# Antibody substitutions against ribonuclease VapC

Target, ribonuclease VapC: MNYLLDTNACIALINGKPPAVRAKLQKATDAGAQVFVSSIALFELWYGVAKSSRREFNKKRLEVFLAGPVHPLPFEDVDAELAGAIRADLESIGKPIGAYALLIAGQAMRNKLTLITANLSELARIKALAWADWGKP

Starting Fv, with heavy (HC) and light (LC) chains each numbered sequentially: VH: EVQLQQSGAELVKPGASVKLSCTASGFSITNVSIHWVKQRPEKGLEWIGRIYISRGEIKYDPKFQDKATITADTSSNTAYLQLSSLTSEDTAVYYCAGLGIAYYLYWGQGTTLTVSS VL: DIQMTQSPASLSASVGETVTITCRASGNLYELVAWYQQKQGKSPQLLVYNSENLRDGVPSRFSGSGSGTQYSLKINSLQPEDFGSYYCQHLDGSSWTFGGGTKLEIK

Predicted structure:
Amino acid sequence: MNYLLDTNACIALINGKPPAVRAKLQKATDAGAQVFVSSIALFELWYGVAKSSRREFNKKRLEVFLAGPVHPLPFEDVDAELAGAIRADLESIGKPIGAYALLIAGQAMRNKLTLITANLSELARIKALAWADWGKP
Amino acid sequence: EVQLQQSGAELVKPGASVKLSCTASGFSITNVSIHWVKQRPEKGLEWIGRIYISRGEIKYDPKFQDKATITADTSSNTAYLQLSSLTSEDTAVYYCAGLGIAYYLYWGQGTTLTVSS
Amino acid sequence: DIQMTQSPASLSASVGETVTITCRASGNLYELVAWYQQKQGKSPQLLVYNSENLRDGVPSRFSGSGSGTQYSLKINSLQPEDFGSYYCQHLDGSSWTFGGGTKLEIK
Repeated sequence: MNYLLDTNACIALINGKPPAVRAKLQKATDAGAQVFVSSIALFELWYGVAKSSRREFNKKRLEVFLAGPVHPLPFEDVDAELAGAIRADLESIGKPIGAYALLIAGQAMRNKLTLITANLSELARIKALAWADWGKP
Repeated sequence: EVQLQQSGAELVKPGASVKLSCTASGFSITNVSIHWVKQRPEKGLEWIGRIYISRGEIKYDPKFQDKATITADTSSNTAYLQLSSLTSEDTAVYYCAGLGIAYYLYWGQGTTLTVSS
Repeated sequence: DIQMTQSPASLSASVGETVTITCRASGNLYELVAWYQQKQGKSPQLLVYNSENLRDGVPSRFSGSGSGTQYSLKINSLQPEDFGSYYCQHLDGSSWTFGGGTKLEIK
């Protein structure tokens, strides 16, 4: 089973908090799983660095995370088609979600990855999406 | 099970070369950067260098630039450390270590190299 | 080139005592500091990463702290199994630098 990290999962790994995220990543990689990072999440991480009052500190931590064996997952035209369909479906039932969460969900579904996220209030609305919350013990 | 398994102990003569290996089990070496660390008896840990296979990047500590050559073979899931022009100062335990996402560290068991006439 | 100075080089202490090992750097490490324990004949074992994050399974009597150029590892209520060598490390994305090590002997 392979995984896609959302932005908050990446932040949890970078900071080491909550420790459950790191522990479950260890279990997954010990079982041979590949772990991907969305290009949309990478955008959000670099935005967070750029606006941070501790810019150099956060830049160094992000650089260490990215210097590891991060498998970046680009956002492609087939991801856009799927994400657009998901967005239209959710809007038609009056339950829209945030734009970036939507794009990451589209990547996860198209690539048959389990999305690691704590944003369950929005992402649980996408029935075909495989997800897990590693922040819970 | 995820492990780094290192080659066995080596006894070599001064002036020779040796090639030490570090094989990953349970994961691809493209999922980590592979680091090599030297430890002489009663001495500290010295970083030799690293290879980041997925990016084709190799970096050495300047002290080891003319001594060590780090390579990898993805088809055998193995990283290598070659040491040339061996002297008694090269007698040490050599560790490989894999650094994964989120400070995941995998340490090999170490390979003892003895350089003796 | 970051230089790291670890002190003391050796330390003797009794069971039950509290000890502190210090690592000082020539430049800001941005809390990218790890601490290792190494038993005779064994690989180093990670205790602390990112200056203060305790690895799972490490006893809570170990703690790390520091910022900028100075970092410390503290061992409360020293136990007989705590003897061995301790190393600090700057874990940069591109390279590693180790402190000189501290040999902890229990009297």

All structures and binding effects here are computed, not measured.

## HC arginine 55 to histidine, HC isoleucine 101 to leucine, LC leucine 32 to asparagine

HC Arg55 hydrogen-bonds to the target's Leu66 backbone, HC Ile101 sits in a hydrophobic patch around target Leu25, and LC Leu32 touches target Lys60 and Val64. What does replacing them do?

The mutant ranks far lower and is discarded. It yields no reliable pose, leaving the cause unclear.

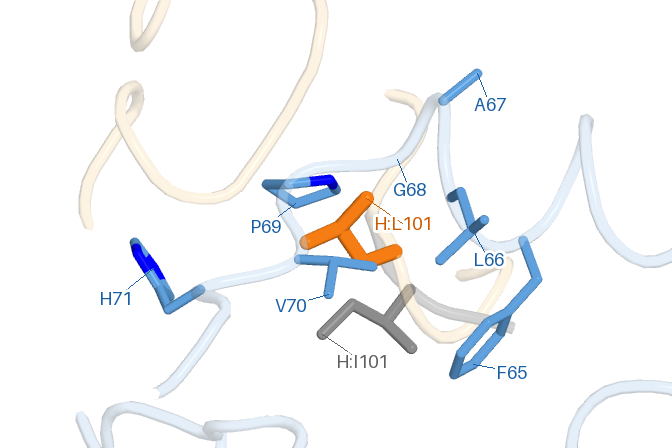
HC isoleucine 101 (gray) to leucine (orange), overlaid on the parent's pose, with target Phe65 through His71 (blue). Dashes in these pictures mark polar contacts in a single prediction; the text goes by what most predictions agree on, which may be fewer bonds.

## HC glycine 26 to threonine, HC asparagine 31 to leucine, LC asparagine 53 to tyrosine

HC Gly26 grazes target Thr29 and Gly32, while HC Asn31 and LC Asn53 hydrogen-bond to target His71 and the Asn15 backbone, respectively. How does this mutant fare?

The predicted effect is negative, so the parent stays. Lost hydrogen bonds could contribute, but the pose is uncertain.

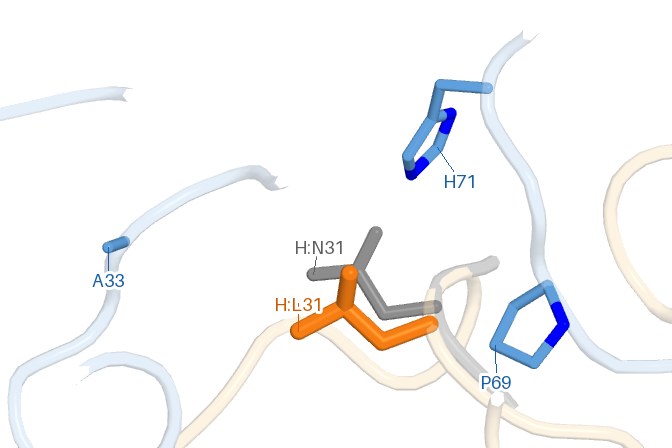
HC asparagine 31 to leucine, overlaid on the parent's pose, near target His71.

## HC tyrosine 52 to aspartate, HC alanine 102 to serine, HC tyrosine 103 to leucine

HC Tyr52 meets target Gly68 and Pro69. HC Ala102 and Tyr103 touch target Leu13 and Val64, respectively, and both backbones hydrogen-bond to target Arg22. What follows?

The ranking is essentially unchanged, and the parent remains. HC Ser102 retains the backbone bond, while HC Asp52 and Leu103 hardly reach the target. A new bond from HC Arg55 to the target's Gly68 backbone may compensate.

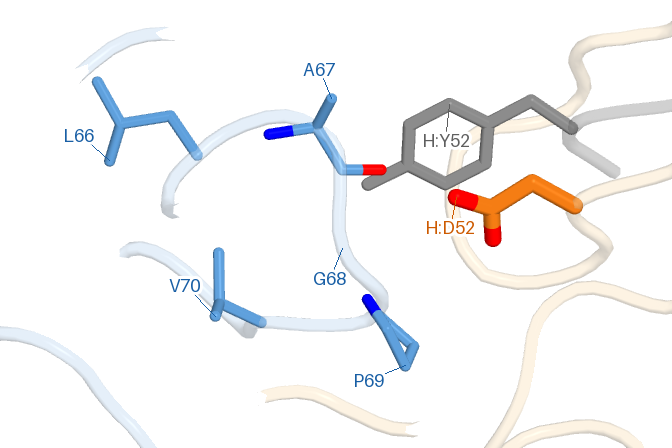
HC tyrosine 52 to aspartate, near target Gly68 and Pro69.

## HC asparagine 31 to isoleucine, HC isoleucine 101 to tryptophan, HC alanine 102 to arginine

The old residues contact the target's His71, Leu25 patch and Leu13, respectively. What happens with these replacements?

This mutant ranks far lower and is dropped. No dependable pose emerges, though tryptophan and arginine may crowd the patch.

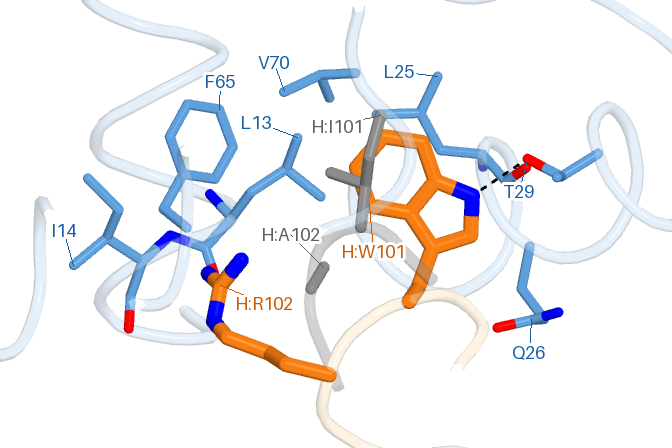
HC isoleucine 101 to tryptophan and alanine 102 to arginine, near target Leu13 and Leu25.

## HC asparagine 31 to aspartate, LC tyrosine 49 to valine, LC glycine 93 to alanine

HC Asn31 bonds to target His71, LC Tyr49 rests on target Arg22, and LC Gly93 skims target Val64 and Ala67. Which way does the ranking move?

The mutant ranks higher and becomes the parent. HC Asp31 keeps the bond and adds packing, LC Ala93 meets target Glu63 and Val64, and LC Asp92 gains a salt bridge to target Lys60. Together these may outweigh diminished contact with target Arg22.

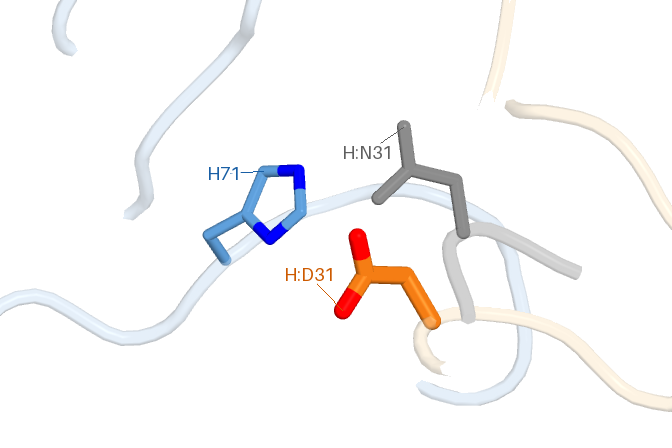
HC asparagine 31 to aspartate beside target His71, with the old binder overlaid on the new pose.

## HC isoleucine 101 to valine, HC tyrosine 104 to phenylalanine, LC tyrosine 30 to arginine

HC Ile101 occupies the hydrophobic patch, HC Tyr104 touches target Gln26, and LC Tyr30 lies against target Glu56, Phe57 and Lys60. What is the result?

The predicted effect is strongly negative, and the parent stands. Arginine might be repelled by target Lys60, but without a trustworthy pose no substitution can be singled out.

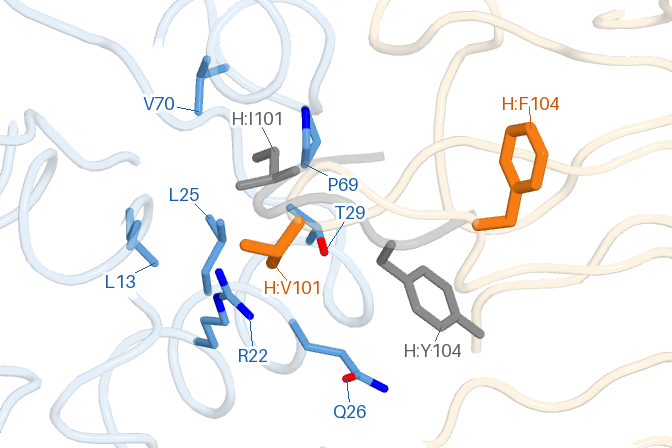
HC isoleucine 101 to valine and tyrosine 104 to phenylalanine, near target Leu25 and Gln26.

## HC leucine 99 to phenylalanine

HC Leu99 touches target Ala67. What does an aromatic ring do here?

It ranks far higher and is carried forward. HC Phe99 spans target Val64, Ala67 and Gly68, and HC Tyr103 gains contact with target Arg22. The broad ring probably covers these small residues better than leucine does.

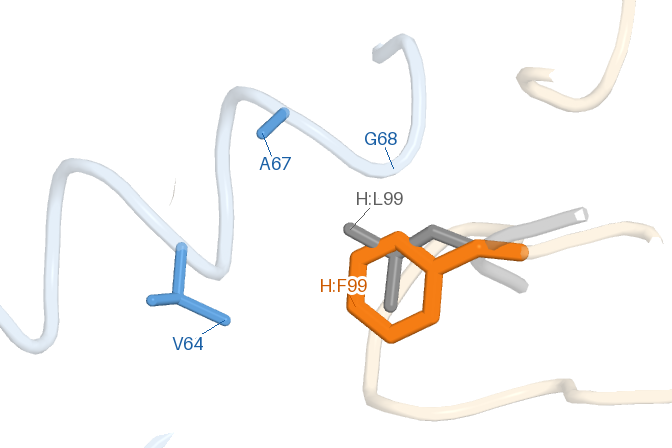
HC leucine 99 to phenylalanine, near target Val64, Ala67 and Gly68.

## HC arginine 55 to lysine, HC alanine 102 to methionine, LC valine 49 to tyrosine

HC Arg55 bonds to the target's Leu66 backbone, HC Ala102 touches target Leu13, and LC Val49 grazes target Arg22. How does the mutant compare?

It ranks far lower and is set aside. HC Lys55 keeps the bond, HC Met102 reaches target Leu13, Arg22 and Phe65, and LC Tyr49 bonds to that arginine. Other binder residues lose contact with target Phe65 and Arg22, but this hardly explains so large a drop.

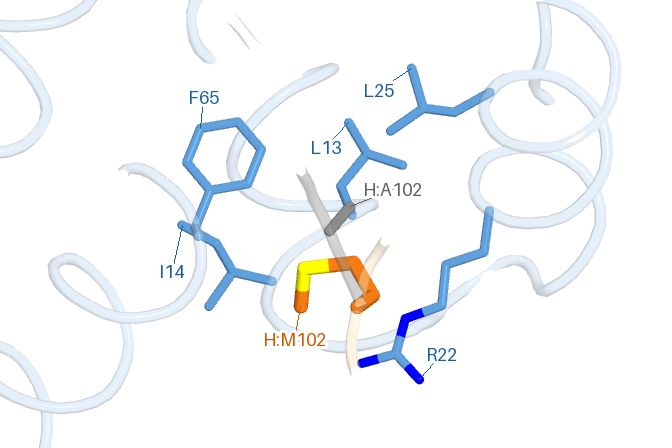
HC alanine 102 to methionine, near target Leu13, Arg22 and Phe65.

## HC valine 32 to arginine, LC valine 49 to tyrosine, LC arginine 55 to glutamate

The old residues only brush target Pro69, Arg22 and Gln26, respectively. What comes of changing them?

The predicted effect is positive, and all three substitutions are kept. HC Arg32 rests on target Pro69, LC Tyr49 covers target Gly16 and Arg22, and LC Glu55 forms a salt bridge with that arginine. Charge complementarity plausibly helps, alongside new bonds from HC Tyr52 and Arg55 to the target backbone.

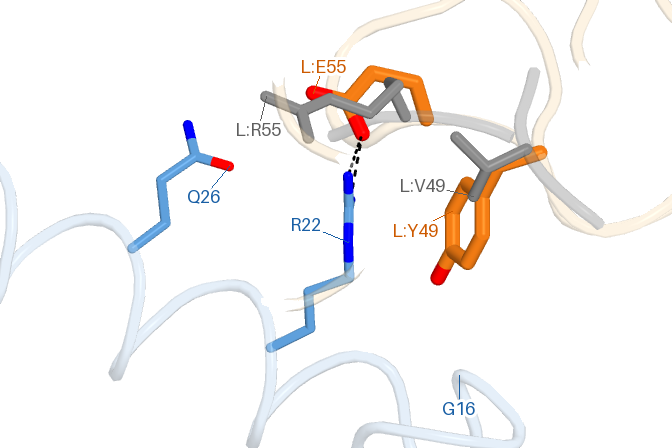
LC valine 49 to tyrosine and arginine 55 to glutamate, near target Gly16, Arg22 and Gln26.

## HC tyrosine 106 to arginine, LC tyrosine 30 to leucine, LC aspartate 56 to serine

HC Tyr106 hydrogen-bonds to target Asp30, LC Tyr30 covers target Glu56, Phe57 and Lys60, and LC Asp56 lacks a consistent target partner. Where does this mutant rank?

It ranks lower, leaving the parent in place. HC Arg106 forms a salt bridge with target Asp30, and LC Leu30 keeps the same neighbors. The tyrosine rings may have packed better.

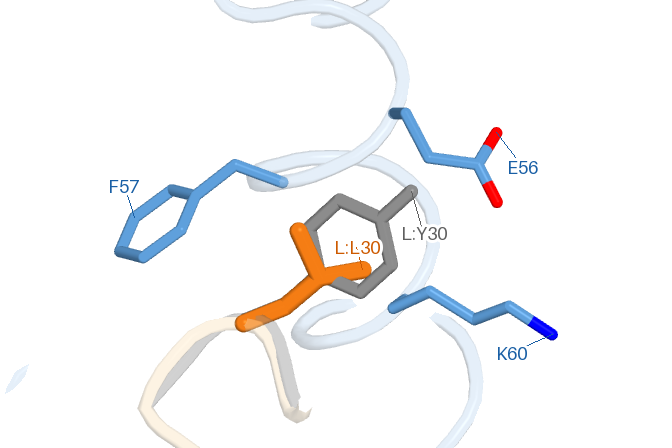
LC tyrosine 30 to leucine, near target Glu56, Phe57 and Lys60.

## HC isoleucine 101 to arginine, HC tyrosine 104 to threonine, LC aspartate 92 to glutamine

HC Ile101 fills the hydrophobic patch, HC Tyr104 meets target Gln26, and LC Asp92 pairs with target Lys60. What is the effect?

A strongly negative predicted effect rules this mutant out. HC Arg101 leaves the patch for target Gln26 and Asp30, HC Thr104 bonds to target Arg22, and LC Gln92 loses the salt bridge. Lost burial and charge pairing may both matter.

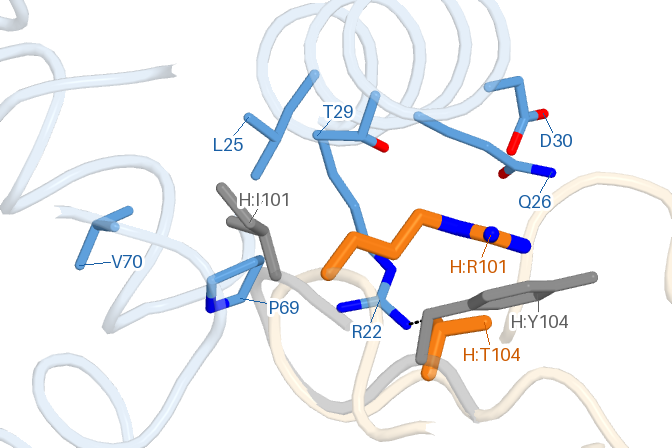
HC isoleucine 101 to arginine and tyrosine 104 to threonine, near target Arg22, Gln26 and Asp30.

## HC glycine 26 to leucine

HC Gly26 makes no lasting target contact. Does adding a side chain matter?

The predicted effect is about neutral, and glycine stays. HC Leu26 only skims target Asp30, suggesting a peripheral position.

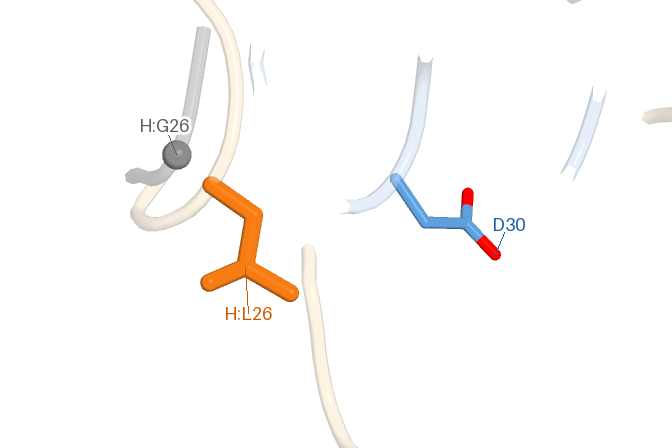
HC glycine 26 to leucine, near target Asp30.

## HC isoleucine 101 to aspartate

HC Ile101 contacts target Leu13, Leu25, Thr29, Val35, Pro69 and Val70. How does an acid fare there?

The mutant ranks lower and is not kept. HC Asp101 bonds to target Gln26 but retains only Leu25 among those neighbors. A charge probably suits this nonpolar patch poorly.

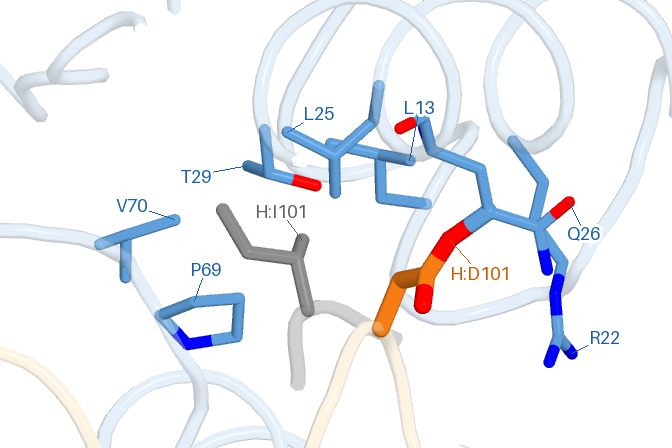
HC isoleucine 101 to aspartate, near target Leu25 and Gln26.

## HC isoleucine 101 to valine, HC alanine 102 to methionine, HC tyrosine 103 to alanine

HC Ile101 holds the patch, HC Ala102 touches target Leu13 and Arg22, and HC Tyr103 contacts target Ile14 and Val64. What does reshaping this loop do?

The mutant ranks higher and replaces the parent. HC Val101 retains target Leu13, Leu25 and Pro69, and its backbone bonds to target Arg22. HC Met102 reaches target Val64 and Phe65, while HC Ala103 makes little contact. The same valine and methionine appeared in much poorer mutants, so context seems important: perhaps removing the tyrosine makes room for methionine.

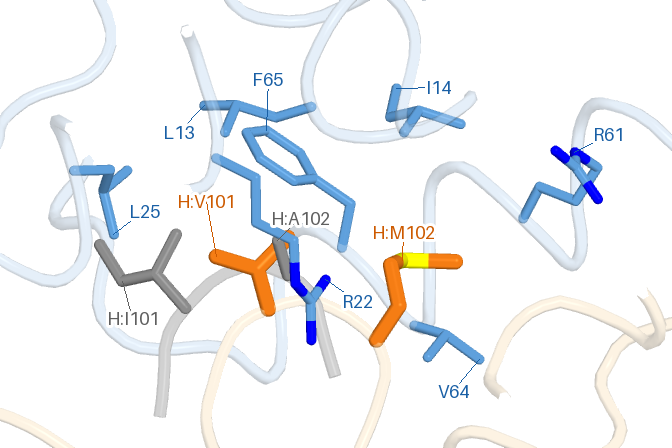
HC isoleucine 101 to valine and alanine 102 to methionine, near target Leu13, Val64 and Phe65.

## What the predictions favor

This last mutant is the best overall, ranking far higher than the start: VH: EVQLQQSGAELVKPGASVKLSCTASGFSITDRSIHWVKQRPEKGLEWIGRIYISRGEIKYDPKFQDKATITADTSSNTAYLQLSSLTSEDTAVYYCAGFGVMAYLYWGQGTTLTVSS VL: DIQMTQSPASLSASVGETVTITCRASGNLYELVAWYQQKQGKSPQLLVYNSENLEDGVPSRFSGSGSGTQYSLKINSLQPEDFGSYYCQHLDASSWTFGGGTKLEIK

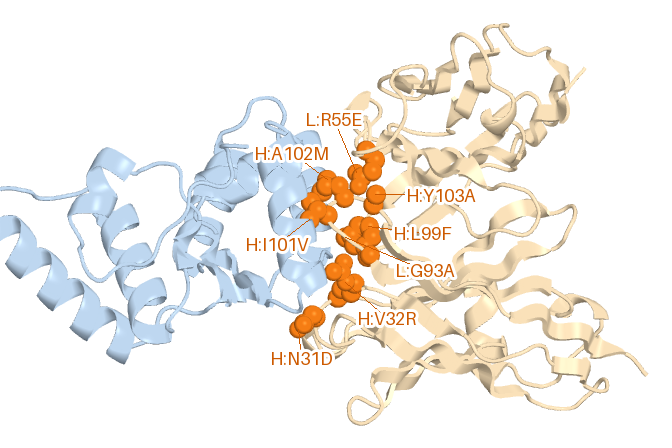
The final complex, with target pale blue, binder pale orange and substituted side chains as orange spheres.

The predictions favor a hydrophobic center. Phenylalanine at HC 99, over target Val64, Ala67 and Gly68, is the only gain isolated by a single substitution. A branched nonpolar residue at HC 101 suits the target's Leu13 and Leu25, with valine favored in combination with HC Met102 and Ala103.

Around this center, the favored design has acids at LC 55 and 92 facing target Arg22 and Lys60, HC Arg55 bonding to the target backbone, HC Asp31 beside target Gln34 and His71, and tyrosines at LC 30, LC 49 and HC 106. Evidence for these comes from combined substitutions.

The predictions argue against charge at HC 101 and, less certainly, against great bulk there or replacing the tyrosines at LC 30 and HC 106.